# Minibinder design review: Mycena ricin B lectin domain-containing protein

The target is a ricin B lectin domain-containing protein from Mycena.

Target sequence: MQLISNLSAAVTAATFLRILDFSKQNGFDLANGGCTDLTPVQSFAVAPVLNQRWTMTGGPTVFNIVSTCNTFLTYPGAQSGAIALRSQATTRSTATNWTVSLVNPAVSTGPWTIIDAVTNTALTSWDRHPDSALPDAPITLEERNATDTRQQFWFATF

Starting minibinder: MKIKFTEEELKVLKKYFRPRIDHLIARLEDPEFDVDDPYFIATLNAMAKIFGAPELHDLIKGFEEGILTKEEVKEKAKELLEELKKEI

The predicted pose of the binder on its target:
């Protein structure tokens, strides 16, 4: 697993990616590999499964993020101007624009923020709660907080 | 607010989101559970957005602003989550 240091180059090469939380122990996971609208994109322990394989299109700073189902990372109602704050990440058949930026521009490997280009809200990953019987945690859109490592991600080769 | 879901969307809601609602309700019935848990608050807010249930969002906002007590949040959150289960 190798950290990406040039997203535009990875897009041009059609590189398959993981999107990892700050700890690198969890990644963006398409729940059960579902291809239907509203399928959750969740925080799940890193595993060698296509549910955790992503590609990107666009650039150099605004991207679409594409699942193994060729569906797009989004949140409910994004296409209709819904309020993003506190929404859970899902997938849908139409694209949503994400502004992807280095936390520290001097460190090209990351971490990165992933921001809804329309509402300026940040994707935020949660750890699985220790008291939860559920195997996953939500990924939500929250107010930007530059010191919140839950809003800081790594792109790596799949 | 009533949200209409397609048949396919209802399958997703029932498969993936209803177990989260069941878990939240079970946690709220535990007298030792602390509703000030950031994971609980984030999950409740996410459910409010998915189901278009602004009452859940307002509940958490009231708690964060000090308008509602922990006990009021527990009682109201359970009632609202039970109602949401009926929609799916």
């Amino acid at each position: 697993m190798q950290l990406i240091s040039n997203l535009s180059a990875a897009v041009t090469a059609a590189t398959f990616l993981r999107i990892l939380d700050f700890s690198k122990q969890n990644g963006f996971d398409l729940a059960n590999g579902g291809c239907t609208d509203l399928t959750p994109v969740q925080s799940f322990a890193v595993a060698p499964v296509l549910n955790q394989r992503w590609t990107m299109t666009g650039g150099p700073t605004v991207f679409n993020i594409v699942s193994t189902c060729n569906t797009f990372l989004t949140y409910p109602g994004a296409q209709s101007g819904a309020i993003a704050l506190r929404s859970q990440a899902t997938t849908r058949s139409t694209a949503t624009n994400w502004t992807v930026s280095l936390v520290n521009p001097a460190v090209s490997t990351g971490p990165w923020t992933i921001i809804d280009a329309v509402t300026n809200t940040a994707l935020t990953s949660w750890d699985r709660h220790p008291d939860s019987a559920l195997p996953d945690a939500p990924i939500t859109l929250e107010e930007r907080n530059a010191t919140d490592t839950r809003q800081q991600f790594w792109f790596a080769t799949f | 607010m009533k949200i209409k879901f397609t048949e396919e969307e209802l399958k997703v809601l029932k498969k993936y989101f209803r177990p989260r609602i069941d878990h939240l309700i079970a946690r709220l019935e535990d007298p030792e559970f602390d509703v000030d848990d950031p994971y609980f608050i984030a999950t409740l807010n996410a459910m409010a957005k998915i189901f278009g249930a602004p009452e859940l969002h307002d509940l958490i906002k009231g708690f964060e602003e000090g308008i509602l007590t922990k006990e009021e949040v527990k009682e109201k959150a359970k009632e609202l989550l039970e109602e949401l289960k009926k929609e799916i």

All structures and binding outcomes here are computed predictions, not measurements.

## Ala42→Tyr and Ile50→Thr

In binder helix 2, Ala42 rests against target Trp126 and Ile50 against target Gln88. The double mutant is predicted to bind less avidly than the starting design. No reliable binding pose emerges. Crowding by tyrosine or lost hydrophobic contact at position 50 could be responsible.

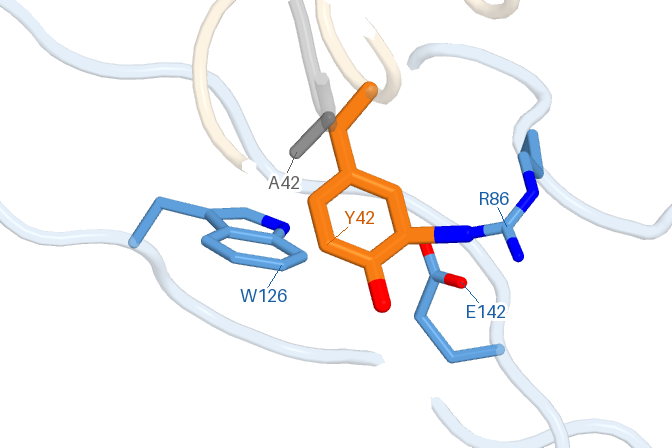
Ala42→Tyr near Arg86, Trp126 and Glu142, with the old side chain gray, the new one orange and target residues blue. These views use one predicted model apiece and draw its polar contacts as dashes; a bond that most other predictions lack is treated as absent in the text.

## Glu9→Phe

Glu9, in binder helix 1, touches target Leu38 and lies near the target's similarly charged Asp37. The predicted result is a setback. The binder cannot be placed confidently, suggesting that glutamate contributes more than any repulsion costs.

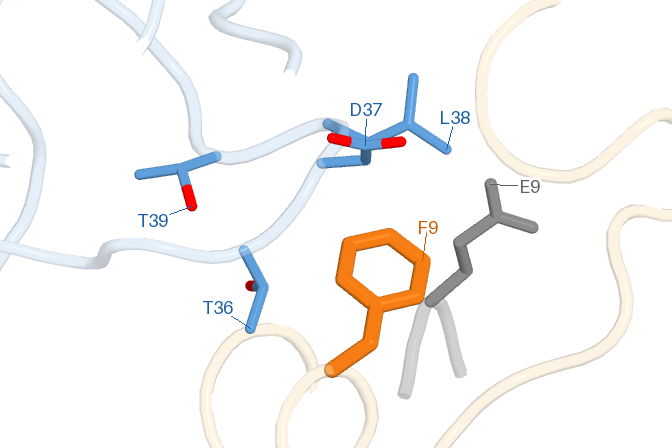
Glu9→Phe beside target Asp37 and Leu38.

## Tyr39→Ser

Tyr39, in binder helix 2, lies against target His129, Ala137 and Pro138. Incorporating serine is expected to boost affinity greatly, and this variant becomes the working design. Ser39 hydrogen-bonds to the backbone of target Asp127, and binder Thr43 reaches target Pro138. The small polar side chain probably lets the helix settle against this loop.

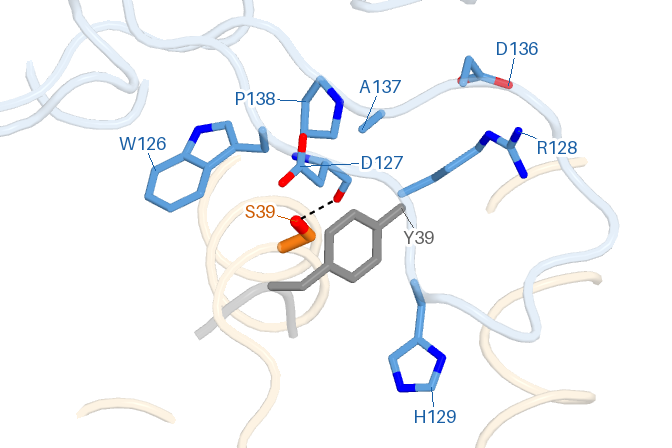
Tyr39→Ser with target Asp127, His129, Ala137 and Pro138.

## Asp34→Asn and Ala42→Thr

Binder loop residue Asp34 grazes target His129, while Ala42 meets target Trp126. Against the working design, the pair is predicted to make a much poorer binder. The model finds no convincing pose. Branched threonine may crowd the tryptophan, but neither mutation is tested alone.

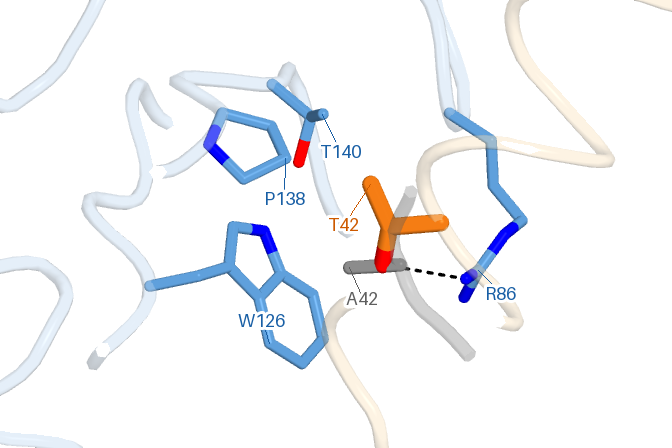
Ala42→Thr near target Trp126, Pro138 and Thr140.

## Asn45→Glu

Asn45, in binder helix 2, contacts target Arg86. Compared with the working design, the variant is modelled as binding far more weakly. Although a salt bridge looks plausible, no dependable complex forms. Glutamate may be too long here, or costly to shield from water.

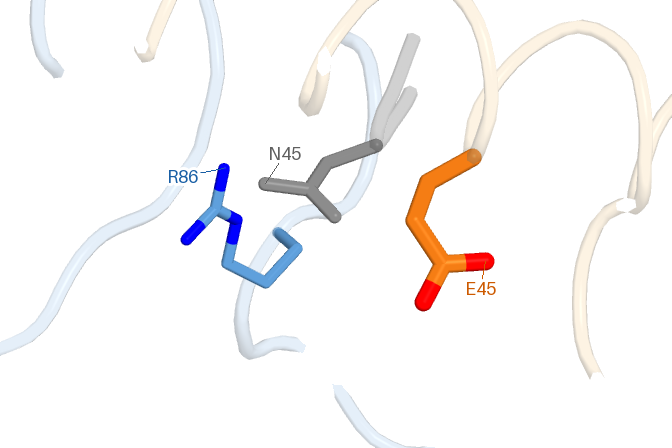
Asn45→Glu beside target Arg86.

## Val12→Phe and Phe17→Asp

In binder helix 1, Val12 touches target Leu38 and Phe17 touches target Pro40. Their replacements are predicted to weaken binding sharply. The pose becomes uncertain, perhaps through added bulk at position 12, a charge replacing the ring at 17, or both.

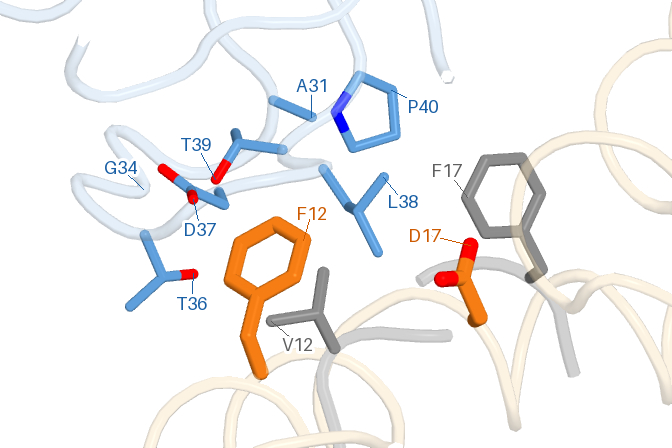
Val12→Phe and Phe17→Asp near target Leu38 and Pro40.

## Phe17→Leu and Ser39→Gly

Binder Phe17 contacts target Pro40, and Ser39 bonds to the backbone of target Asp127. This mutant is expected to bind far less avidly than the working design. It has no trustworthy pose. Glycine removes the hydroxyl and may loosen helix 2, while leucine gives up aromatic surface; either could matter.

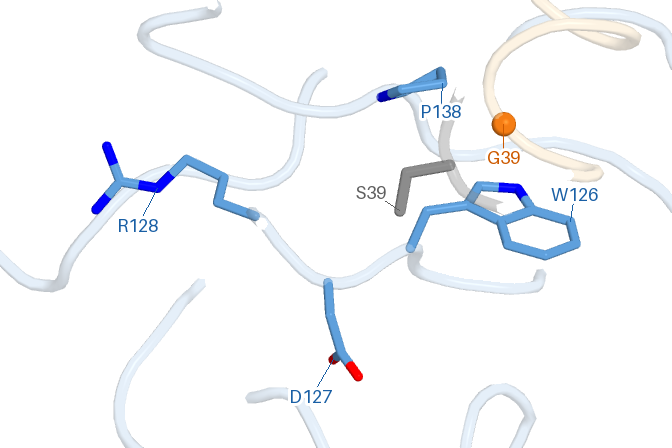
Ser39→Gly with target Trp126, Asp127, Arg128 and Pro138.

## Ala53→Gly

Ala53 sits in a binder loop without lasting target contact. The prediction is a neutral change, so alanine stays. Glycine makes no steady contact either, and despite some shifts along helix 1, this position appears peripheral.

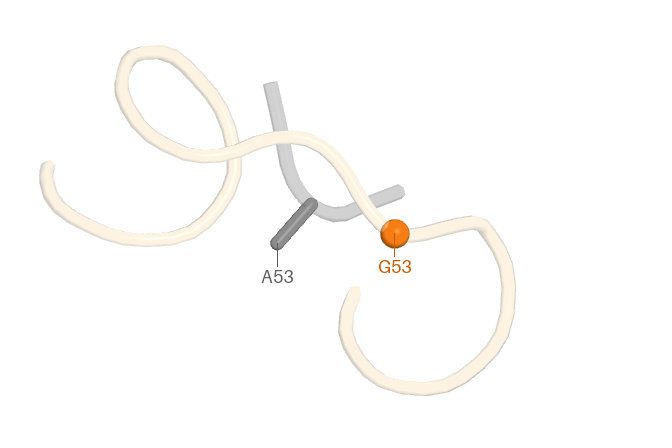
Ala53→Gly, with no target residue close enough to show.

## Glu9→Arg

Binder Glu9 lies against target Leu38. Incorporating arginine is predicted to reduce affinity severely. No reliable pose remains, despite the acidic target Asp37 next to that leucine. Together with the phenylalanine variant, this suggests a need for glutamate's charge or smaller size.

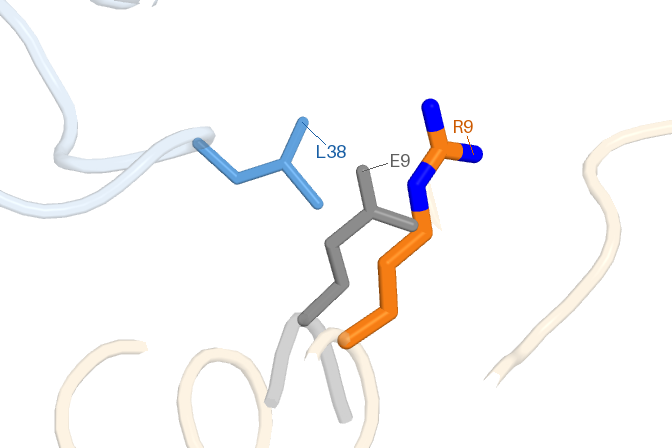
Glu9→Arg beside target Leu38.

## Asp37→Val and Asn45→Lys

The binder's own Asp37, in a loop, touches target His129, and its Asn45 meets target Arg86. Against the working design, these mutations are predicted to leave a far poorer binder. The complex is unresolved. Lysine may repel the arginine or, like glutamate, fit badly, but valine could also be responsible.

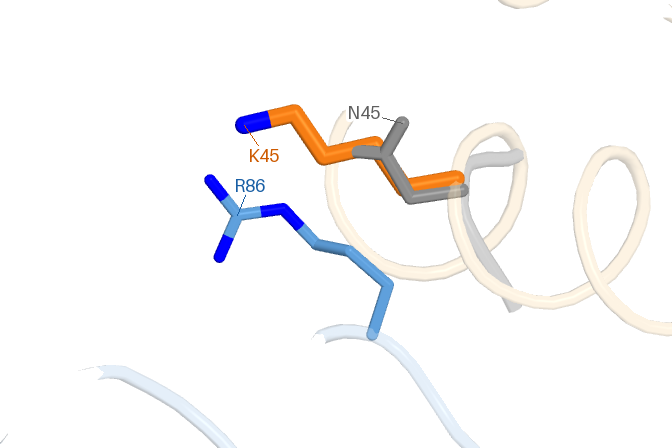
Asn45→Lys beside target Arg86.

## Phe33→Asp

Binder loop residue Phe33 leans on target His129. In the model, the variant and the working design bind about equally, and phenylalanine is kept. Aspartate loses the contact, while binder Tyr16 gains hydrogen bonds to target Gln42 and Asp136, possibly compensating.

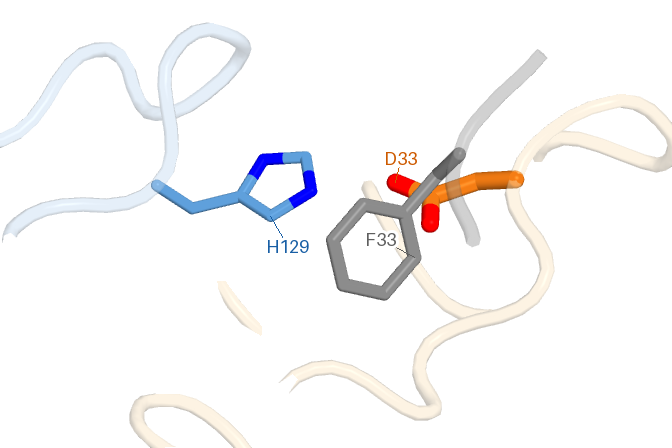
Phe33→Asp near target His129.

## His57→Glu

His57, in binder helix 3, touches and hydrogen-bonds to target Arg86. The mutation is predicted to leave binding about as it is, and is not carried forward. Glu57 makes no steady contact, but binder Glu64 forms a salt bridge with that arginine, which may offset the loss.

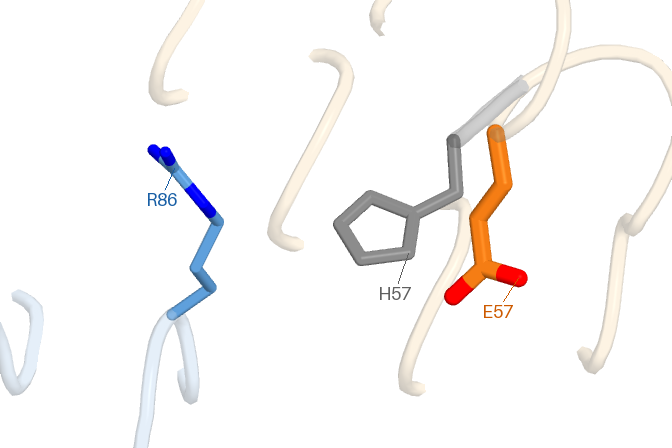
His57→Glu near target Arg86.

## Lys49→Leu

Lys49, in binder helix 2, hydrogen-bonds to the backbone of target Ile83 and touches target Ser87. The leucine mutant is predicted to bind far more avidly and becomes the working design.

Leu49 packs against both target residues. At the binder's N-terminus, Met1 also reaches target Ile83, and Ile3 meets target Pro76 and Gly77. A hydrophobic cluster seems to outweigh the lost hydrogen bond and some lost helix 1 contacts.

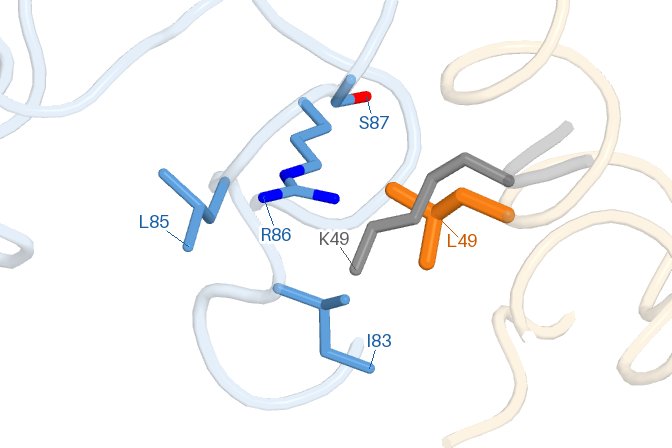
Lys49→Leu with target Ile83, Leu85, Arg86 and Ser87.

## Ser39→Leu

Binder Ser39 still hydrogen-bonds to the backbone of target Asp127. The computed result for leucine is a major setback. Leu39 trades that bond for contact with target Ala137 and Pro138, much as tyrosine does, and some N-terminal binder contacts disappear. Small size and hydrogen bonding apparently matter more here than nonpolar surface.

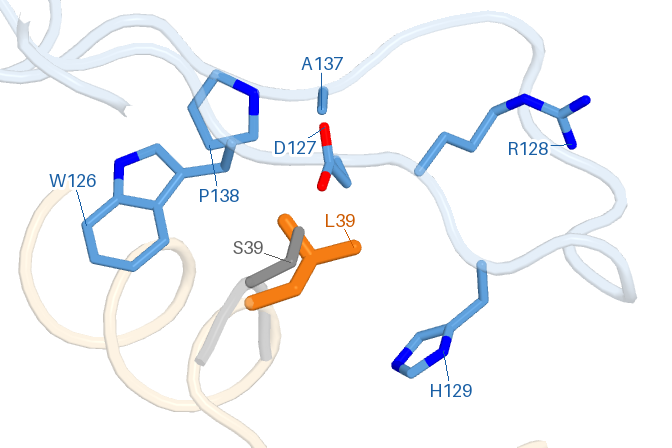
Ser39→Leu with target Asp127, Ala137 and Pro138.

## Pro38→Arg and Ile50→Ala

In binder helix 2, Pro38 sits against target Trp126, while Ile50 only brushes target Pro76 and Gln88. Incorporating both mutations is expected to reduce affinity greatly. No convincing pose results. Arginine may disturb packing on the tryptophan, or alanine may leave a cavity.

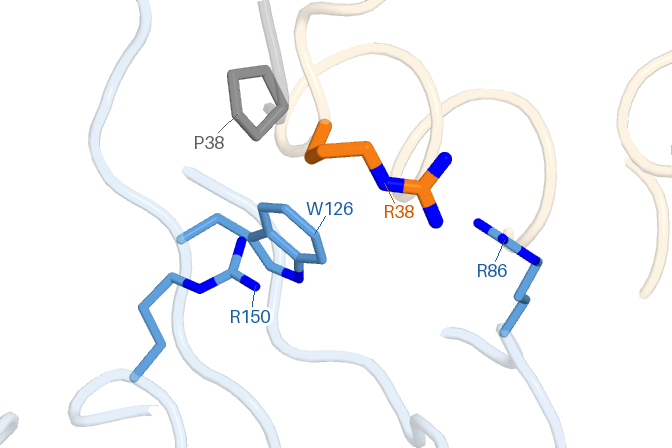
Pro38→Arg near target Arg86, Trp126 and Arg150.

## His23→Thr and Arg27→Met

In binder helix 1, His23 hydrogen-bonds to target Ser132 and touches target Leu134, while Arg27 forms a salt bridge with target Asp131. Against the working design, the pair is predicted to give a better binder, and both are carried forward.

Thr23 keeps contact with target Ser132 and Leu134, Met27 lies against target His129 and Ser132, and binder Phe33 regains target His129. Closer packing may be worth more than polar bonds that compete with water, though neither mutation can be credited separately.

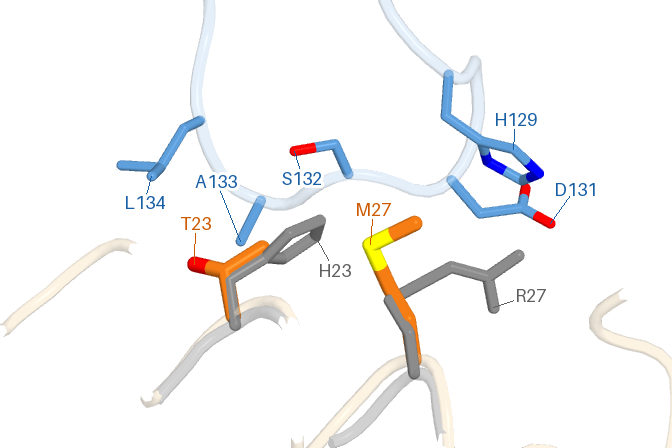
His23→Thr and Arg27→Met with target His129, Asp131, Ser132 and Leu134.

## Phe17→Asp

Binder Phe17 now rests against target Gln88. Compared with the working design, the variant is predicted to bind far more weakly and is dropped. It has no dependable pose. Replacing the ring with a short, charged side chain probably disrupts packing at the interface or within the binder, and could also explain the earlier result with Val12→Phe.

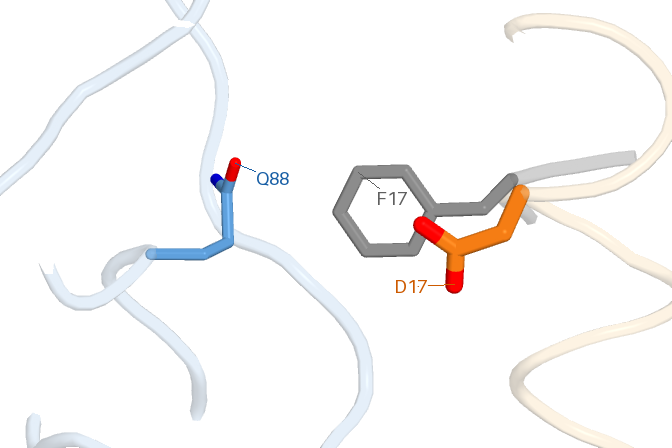
Phe17→Asp laid onto the earlier design's pose, beside target Gln88.

## The final design

The best design carries His23→Thr, Arg27→Met, Tyr39→Ser and Lys49→Leu. It is predicted to bind far better than the start, with a confidently modelled interface.

Final sequence: MKIKFTEEELKVLKKYFRPRIDTLIAMLEDPEFDVDDPSFIATLNAMALIFGAPELHDLIKGFEEGILTKEEVKEKAKELLEELKKEI

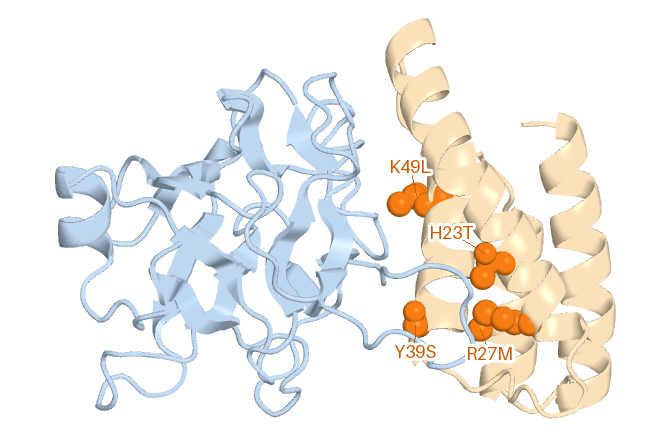
The final complex, with the target pale blue, the binder pale orange and side chains that differ from the start as orange spheres.

## What this target wants from a binder

The predictions most clearly favor two features of binder helix 2: a small hydrogen-bonding serine at 39, facing the backbone of target Asp127, and a hydrophobic leucine at 49, beside target Ile83. They also favor binder Thr23 and Met27 together against the target loop from His129 to Leu134.

In binder helix 1, the models favor keeping the nonpolar ring of Phe17 and the acidic Glu9, which forms a salt bridge with target Arg92 in the final complex. Binder Tyr16 and Arg20 make polar contacts with target Asp136, but are never varied. Neutral Asn45 suits target Arg86. Compact Pro38 and Ala42 appear to suit target Trp126, although that evidence comes only from paired mutations.

Binder positions 33, 53 and 57 tolerate the mutations tried. The predictions argue against bulky residues at 39, aspartate at 17, phenylalanine or arginine at 9, and adding a charge merely because the target has an opposite one nearby.